The target is the Bsl6731 protein from Brevundimonas.

Target sequence: MSDALPDRLSVDPDSPFHNAELLARGVGIRFKGEEKTNVEEYCVSEGWVRLAVGNRVDRRGKALTVKLQGPVEPFIKGE

Starting nanobody, numbered sequentially along its chain: QVQLQESGGGSVQAGGSLKLSCAASGRDLSTGAYGWFRQAPGQDREFVATINSNGSTEYADSVKGRFTISRDNAKNTGYLQMNSLKPEDTAVYYCAARWVFDNAEVFGGGYWGQGTQVTVSS

The two are predicted to dock like this:
């Protein structure tokens, strides 16, 4: 049985990759070896993150993001 | 899922104060973050304040020194104390909550409440 984090995970409640139970445990992200604090979504196998662009949202309440390519390492804080 | 209900809005004269509440239900938000946004007619939602699970806060420049975000995890509730209110603060105020990837300094949406009207008369 794997206790590993999923290949893809999103903070957006409307995403099919959202998992509130996992996120509530405290999940951190290293991107290109650095911990990132503005991540909205990641995918390890495809090697990208979506980063929030400031505190802005559209009229639907969705964050504005940019997608950056690079190595992704998710981790559960307090391992 | 998570449901949020705002309360505490109303009408007040310029210089007055209001305290908004955001009662969360469905899941315990102790490890999540609360945020407040506001929306005036014809405009996008504007970030106001956020408080993450470790108590760290961020504020929009337009409200710094006048507004204070707080939380009470025992009641699963977030708050926004609004002092020295100005007519420009008139808007529908929305509570938002979410879990983020650890210690996020940016709040970009999440679960939303239905909003509460704040009206500040000159």
């Amino acid at each position: 049985m794997s206790d590993a984090l999923p290949d893809r995970l999103s903070v957006d409640p409307d995403s099919p990759f959202h998992n509130a139970e996992l996120l509530a445990r405290g999940v951190g992200i290293r991107f290109k070896g650095e911990e990132k604090t503005n991540v909205e979504e990641y995918c390890v196998s495809e090697g990208w993150v979506r980063l929030a662009v400031g505190n802005r949202v559209d009229r639907r309440g969705k964050a504005l993001t940019v997608k950056l390519q690079g190595p992704v390492e998710p981790f559960i804080k307090g391992e | 899922q998570v449901q949020l209900q705002e309360s505490g809005g109303g009408s007040v004269q310029a210089g007055g104060s209001l305290k908004l509440s955001c009662a969360a239900s469905g899941r315990d938000l102790s490890t999540g973050a609360y945020g407040w946004f506001r929306q005036a007619p014809g405009q996008d939602r504007e970030f106001v304040a956020t408080i993450n699970s470790n108590g760290s806060t961020e504020y929009a420049d337009s409200v710094k020194g006048r507004f204070t975000i707080s939380r009470d995890n025992a009641k699963n509730t977030g708050y926004l104390q609004m002092n020295s209110l100005k007519p420009e603060d008139t808007a529908v105020y929305y509570c938002a909550a979410r879990w983020v990837f650890d210690n996020a300094e940016v709040f970009g949406g999440g679960y939303w409440g239905q909003g509460t009207q704040v009206t500040v008369s000159s």

Everything said here about structure and binding comes from computational prediction rather than measurement.

## Phe101Thr

The binder's CDR3 substitution Phe101Thr made predicted binding far weaker. Phe101 had nestled among target residues including Leu9, Val11, Leu23, Val27, Ile29, Val39 and Tyr42. With threonine, the binder could not be placed reliably, probably because a small, polar side chain left this hydrophobic pocket unfilled. The starting design remained the parent, the best design so far and the basis for the next variant.

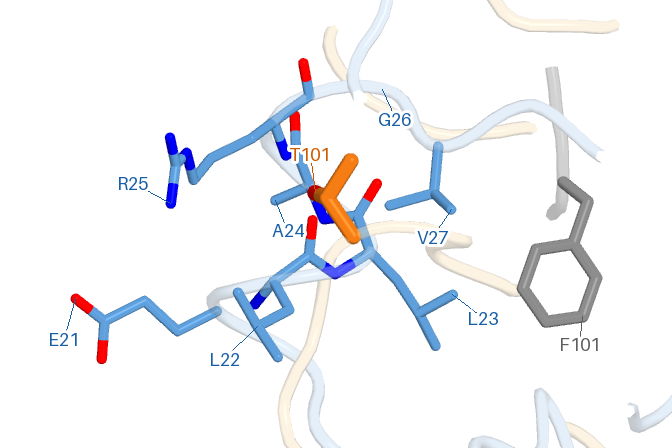
Phe101Thr laid onto the parent's pose near target Leu23 and Val27, with the old side chain gray, the new one orange and target residues blue. The close-ups each come from a single predicted structure, whose polar contacts are dashed; the text follows the consensus of the predictions, so the two can differ.

## Val106His

With Val106His in CDR3, the modelled interaction got stronger. Valine had rested against target Asn38, Gly54 and Asn55. Histidine kept the Gly54 and Asn55 contacts, reached target Ala52 and hydrogen-bonded to target Glu40. That bond, impossible for valine's side chain, may explain the gain, although the pose also shifted, bringing binder Thr31 against target Ala20 and Ala24, and binder Trp99 against target Val11. This variant became the parent.

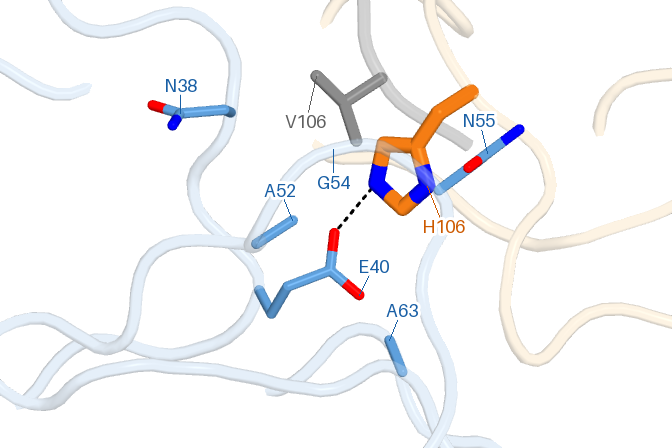
Val106His with target Asn38, Glu40, Ala52, Gly54 and Asn55.

## Val100Leu

Val100Leu, also in CDR3, was inferior by the score. Valine had only grazed target Val11 and Leu23, and leucine grazed Leu23 alone. The binder shifted, and its Trp99 lost contact with target Val11 and Pro13, suggesting that the longer side chain disturbed a useful neighbour.

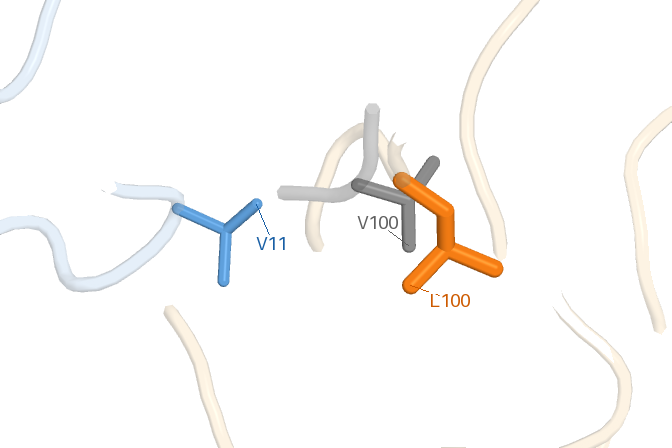
Val100Leu beside target Val11.

## Phe101Tyr

A predicted loss followed Phe101Tyr. The ring stayed in the pocket and tyrosine hydrogen-bonded to the backbone of target Leu9, but the backbone hydrogen bond with target Val27 disappeared. Fitting a hydroxyl into such hydrophobic surroundings may have cost more than the new bond returned.

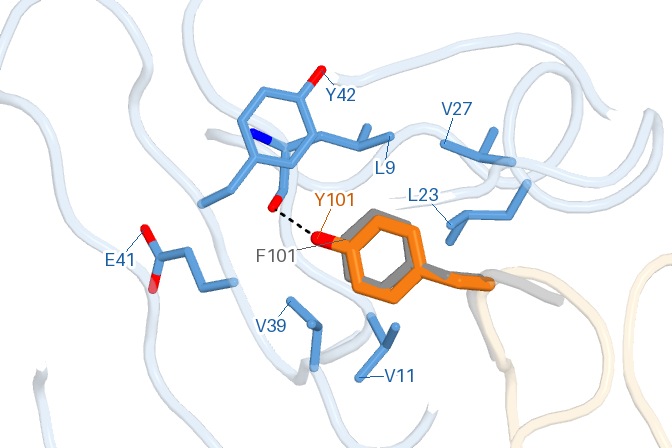
Phe101Tyr among target Leu9, Val11, Leu23, Val27, Val39 and Tyr42.

## Tyr111Arg

Predicted binding was much weaker with Tyr111Arg, at the end of CDR3. Both side chains merely brushed target Pro13. Binder Trp99 lost its contact with target Val11, while other contacts formed elsewhere. An aromatic ring had given way to a flexible, positively charged chain, but the contacts did not explain so large a loss.

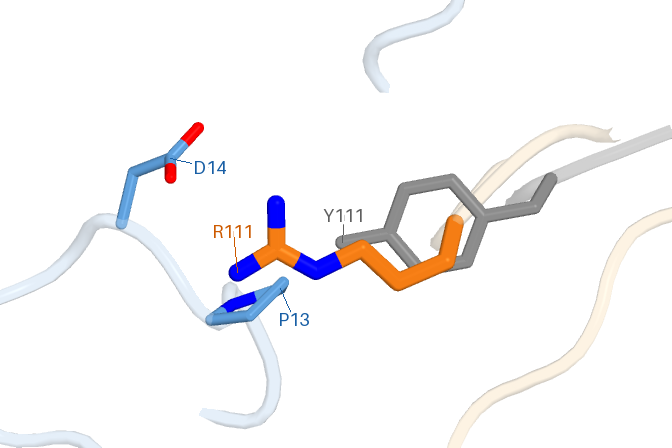
Tyr111Arg near target Pro13 and Asp14.

## Gly109Phe

The CDR3 variant Gly109Phe was far inferior to the parent by the score. Glycine had lain lightly against target Val57, Gly61, Lys62 and Ala63. Phenylalanine made only glancing contacts despite its size, and the pose moved. There may have been too little room beside this target loop, or CDR3 may have needed glycine's backbone flexibility.

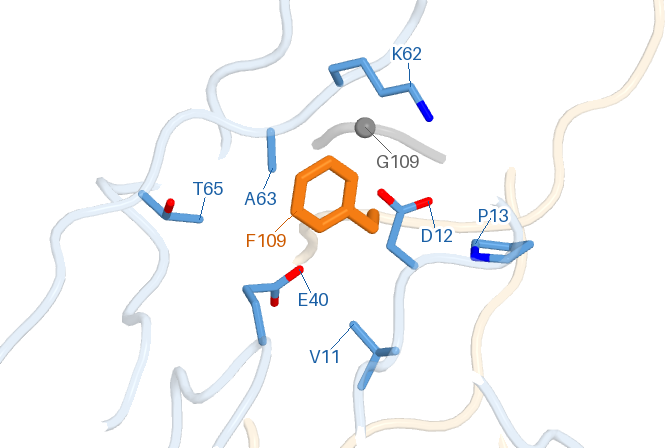
Gly109Phe with target Pro13, Lys62 and Ala63.

## Asp102Gln

Asp102Gln in CDR3 weakened the modelled interaction. Aspartate had formed a salt bridge with target Lys77, though it also sat near the like charge of target Glu35. Neutral glutamine still touched Lys77 and added a contact with target Gly26 and a backbone hydrogen bond with target Val27. The lost salt bridge apparently mattered more than these additions and the relief from repulsion.

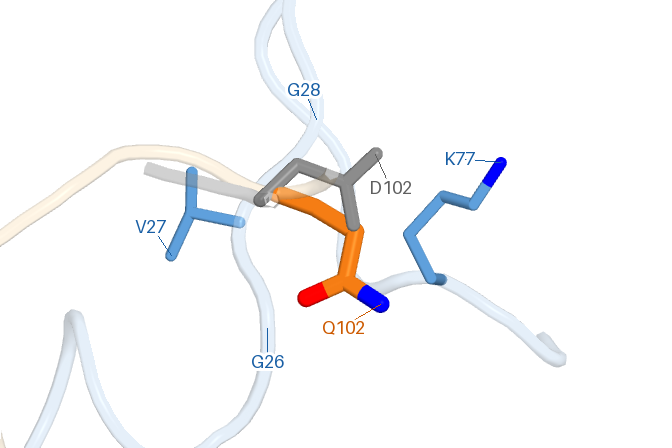
Asp102Gln with target Gly26, Val27 and Lys77.

## Thr31Lys

In CDR1, Thr31Lys brought a predicted loss. Threonine had fitted against Ala20 and Ala24 on a target helix, whereas lysine only skimmed target Ala24 and Arg25. The pose changed, and binder Trp99 parted from target Val11, Pro13 and His18. A long, positive side chain probably suited this alanine surface poorly, especially beside an arginine.

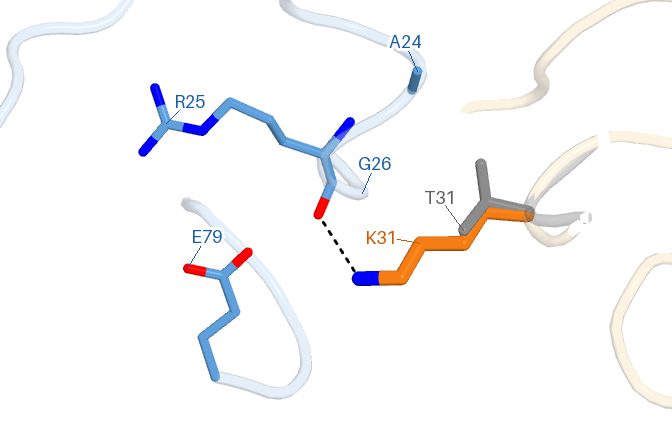
Thr31Lys near target Ala24 and Arg25, with the parent laid onto the new pose.

## Trp99Gln

Predicted binding was weaker after Trp99Gln in CDR3. Tryptophan had spread across target Val11, Pro13, His18, Ala20 and Leu23, and glutamine reached only Ala20 and Leu23. The narrower, polar side chain likely covered too little of this mostly nonpolar patch.

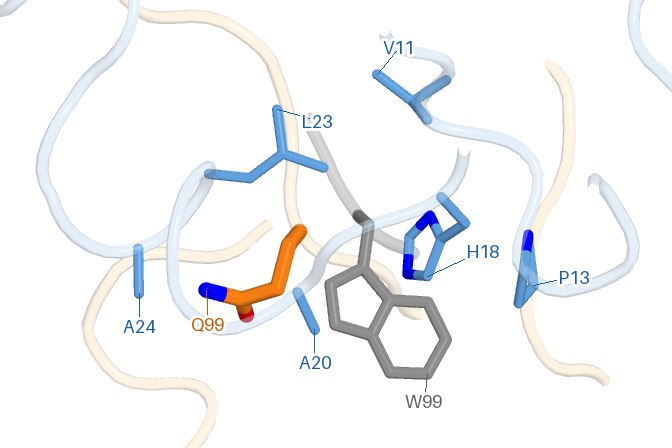
Trp99Gln with target Val11, Pro13, His18, Ala20 and Leu23.

## Gly109Lys

Gly109Lys produced a large predicted loss. Where glycine had sat close to the target loop containing Lys62, lysine yielded no trustworthy binding arrangement. Charge repulsion could have contributed, but uncharged phenylalanine had also fared badly, so the loss of glycine itself was the simpler explanation.

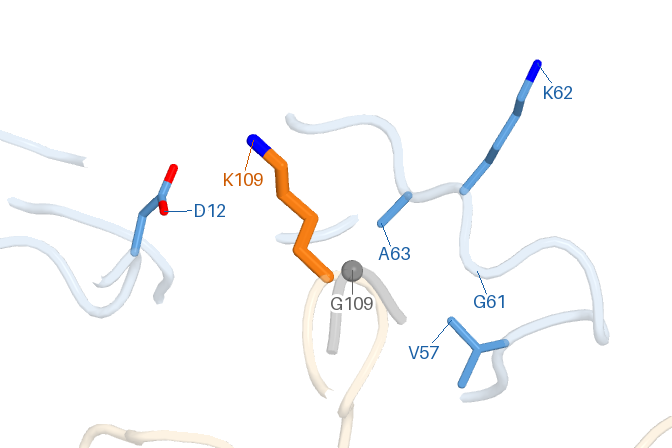
Gly109Lys near target Val57, Gly61, Lys62 and Ala63.

## Trp99Gly

The modelled interaction got far weaker with Trp99Gly. The indole that had spanned the target surface from Val11 to Leu23 was gone, and the binder's placement became uncertain. Glutamine had kept part of that coverage and cost less, which suggested that side-chain area mattered here. Glycine may also have loosened CDR3.

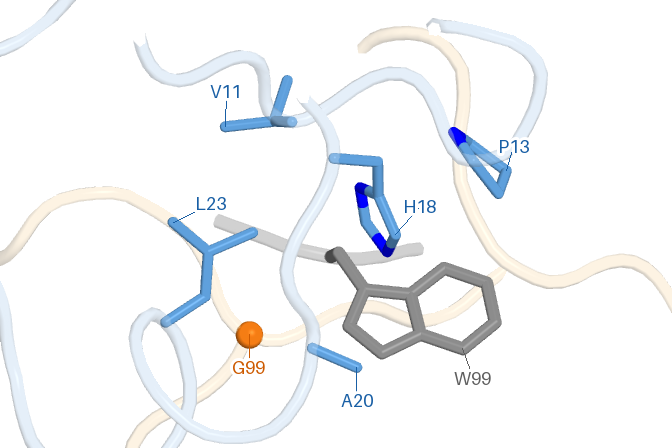
Trp99Gly with target Val11, Pro13, His18, Ala20 and Leu23.

## Gly109Val

By the score, Gly109Val was far inferior. Valine made fuller contact than glycine with target Val57, Lys62 and Ala63. However, binder His106 lost its hydrogen bond to target Glu40 and its contact with target Ala52, and binder Trp99 left target Val11. Even a modest side chain here seemed to distort CDR3, buying local contact at the expense of more valuable interactions.

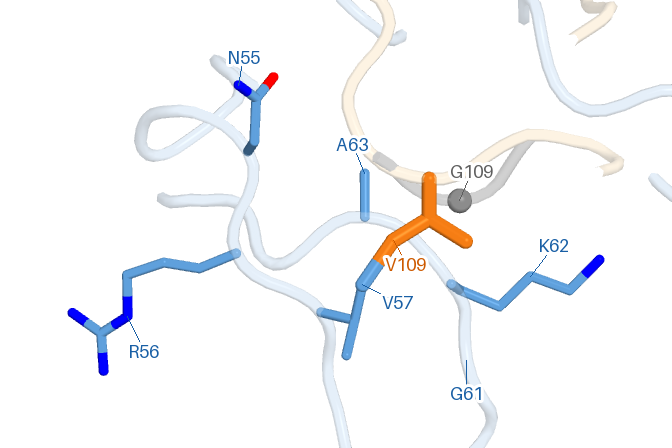
Gly109Val beside target Val57, Lys62 and Ala63.

## His106Asp

His106Asp left predicted binding much weaker. Histidine had hydrogen-bonded to target Glu40 and lain along target Ala52, Gly54 and Asn55, but no dependable pose emerged with aspartate. A carboxylate ordinarily cannot donate a hydrogen bond, and it probably repelled Glu40 as well.

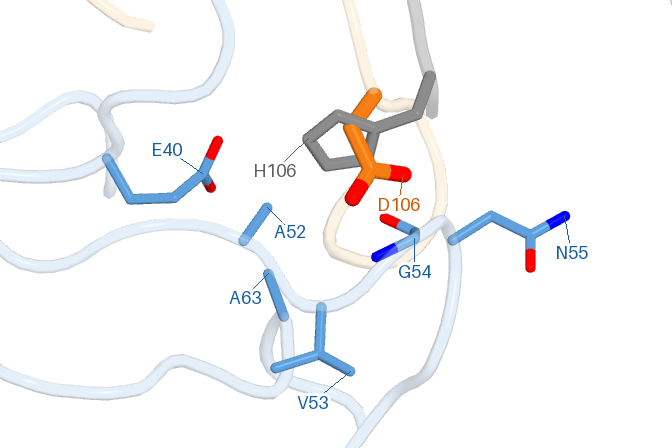
His106Asp laid onto the parent's pose, with target Glu40, Ala52, Gly54 and Asn55.

## Arg98Glu

Reversing a CDR3 charge with Arg98Glu caused a large predicted loss. Arginine had formed a salt bridge with target Glu40, and the variant had no well-defined position on the target. As at binder position 106, an acid facing Glu40 likely turned attraction into repulsion.

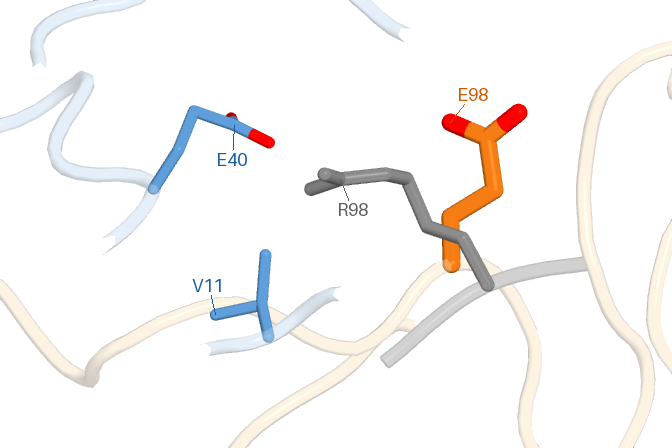
Arg98Glu with target Val11 and Glu40.

## Arg98Pro

With Arg98Pro, the modelled interaction became far weaker. Proline could not replace the salt bridge to target Glu40, and the complex could not be modelled with confidence. Since this substitution added no negative charge, losing arginine may have been damaging enough, although proline could also have strained the CDR3 backbone.

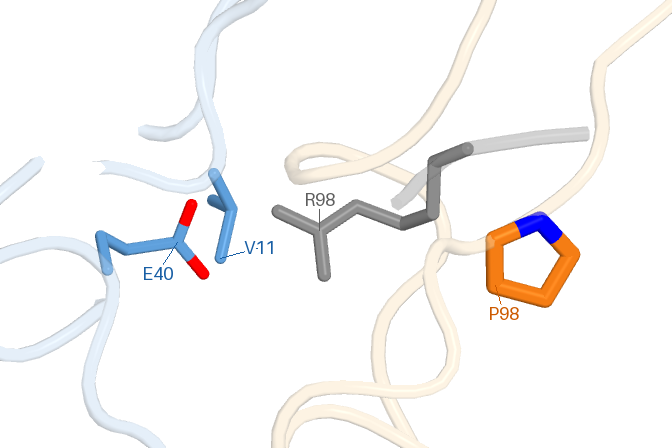
Arg98Pro with target Val11 and Glu40.

## Ser53Met

In CDR2, Ser53Met brought a predicted gain. Serine had touched target Ala24 and hydrogen-bonded to its backbone. Methionine gave up the bond but kept the contact, and binder Glu105 settled against target Thr37. A larger nonpolar side chain may have suited the alanine better, though the contacts left the cause unclear. This variant, which retained His106, became the parent.

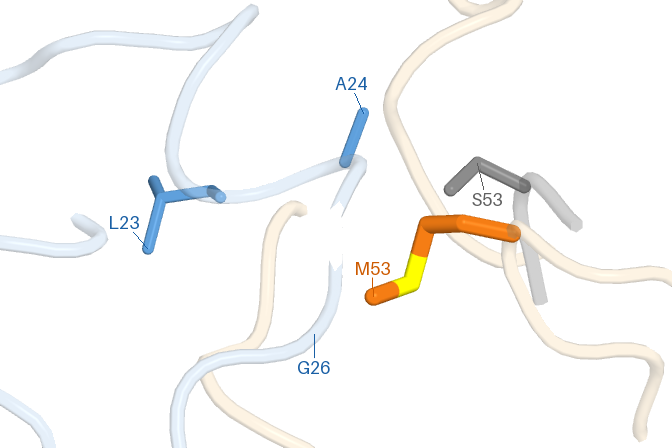
Ser53Met near target Leu23, Ala24 and Gly26.

## Glu105Trp

The CDR3 substitution Glu105Trp made predicted binding far weaker than the new parent's. Glutamate had hydrogen-bonded to target Thr37, whereas tryptophan found no consistent partner. The pose shifted, and binder Phe101 lost its backbone hydrogen bond with target Val27. The bulky ring seemingly both removed a polar contact and unsettled the rest of CDR3.

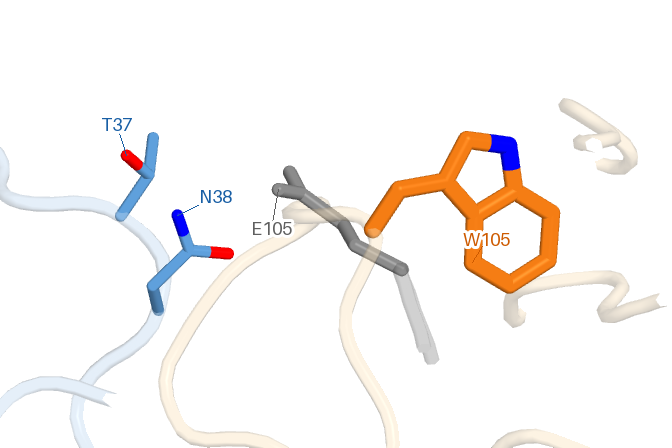
Glu105Trp beside target Thr37 and Asn38.

## The resulting design

The best design carried Val106His and Ser53Met. Its predicted binding was far stronger than the starting nanobody's, and its interface was modelled with confidence.

Final sequence: QVQLQESGGGSVQAGGSLKLSCAASGRDLSTGAYGWFRQAPGQDREFVATINMNGSTEYADSVKGRFTISRDNAKNTGYLQMNSLKPEDTAVYYCAARWVFDNAEHFGGGYWGQGTQVTVSS

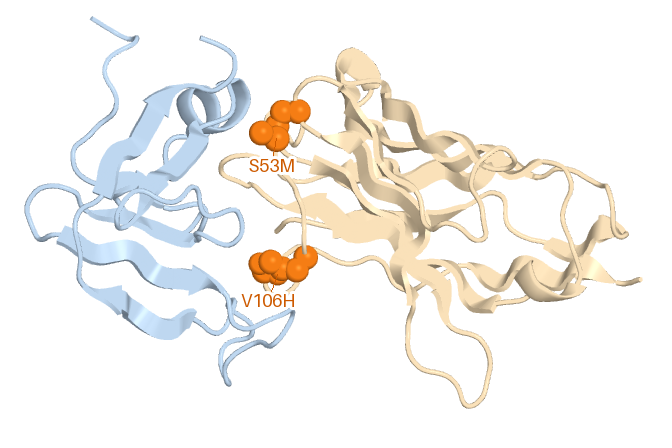
The whole final complex, with the target pale blue, the binder pale orange and the side chains from Ser53Met and Val106His as orange spheres.

The predictions favored an interface carried by CDR3. Its hydrophobic core called for phenylalanine at binder position 101, filling the target's pocket, and tryptophan at 99, covering the adjacent patch. Around that core, they favored matched polar partners: binder Arg98 and His106 for target Glu40, binder Asp102 for target Lys77, and binder Glu105 for target Thr37. Against the target helix bearing Ala24, the binder did best with compact Thr31 and nonpolar Met53.

The predictions argued against acids facing target Glu40, against shrinking binder Trp99 or Phe101, and against adding a hydroxyl to the latter. They also favored keeping binder Val100, Tyr111 and especially Gly109. These residues hardly touched the target, yet every substitution tried there weakened predicted binding.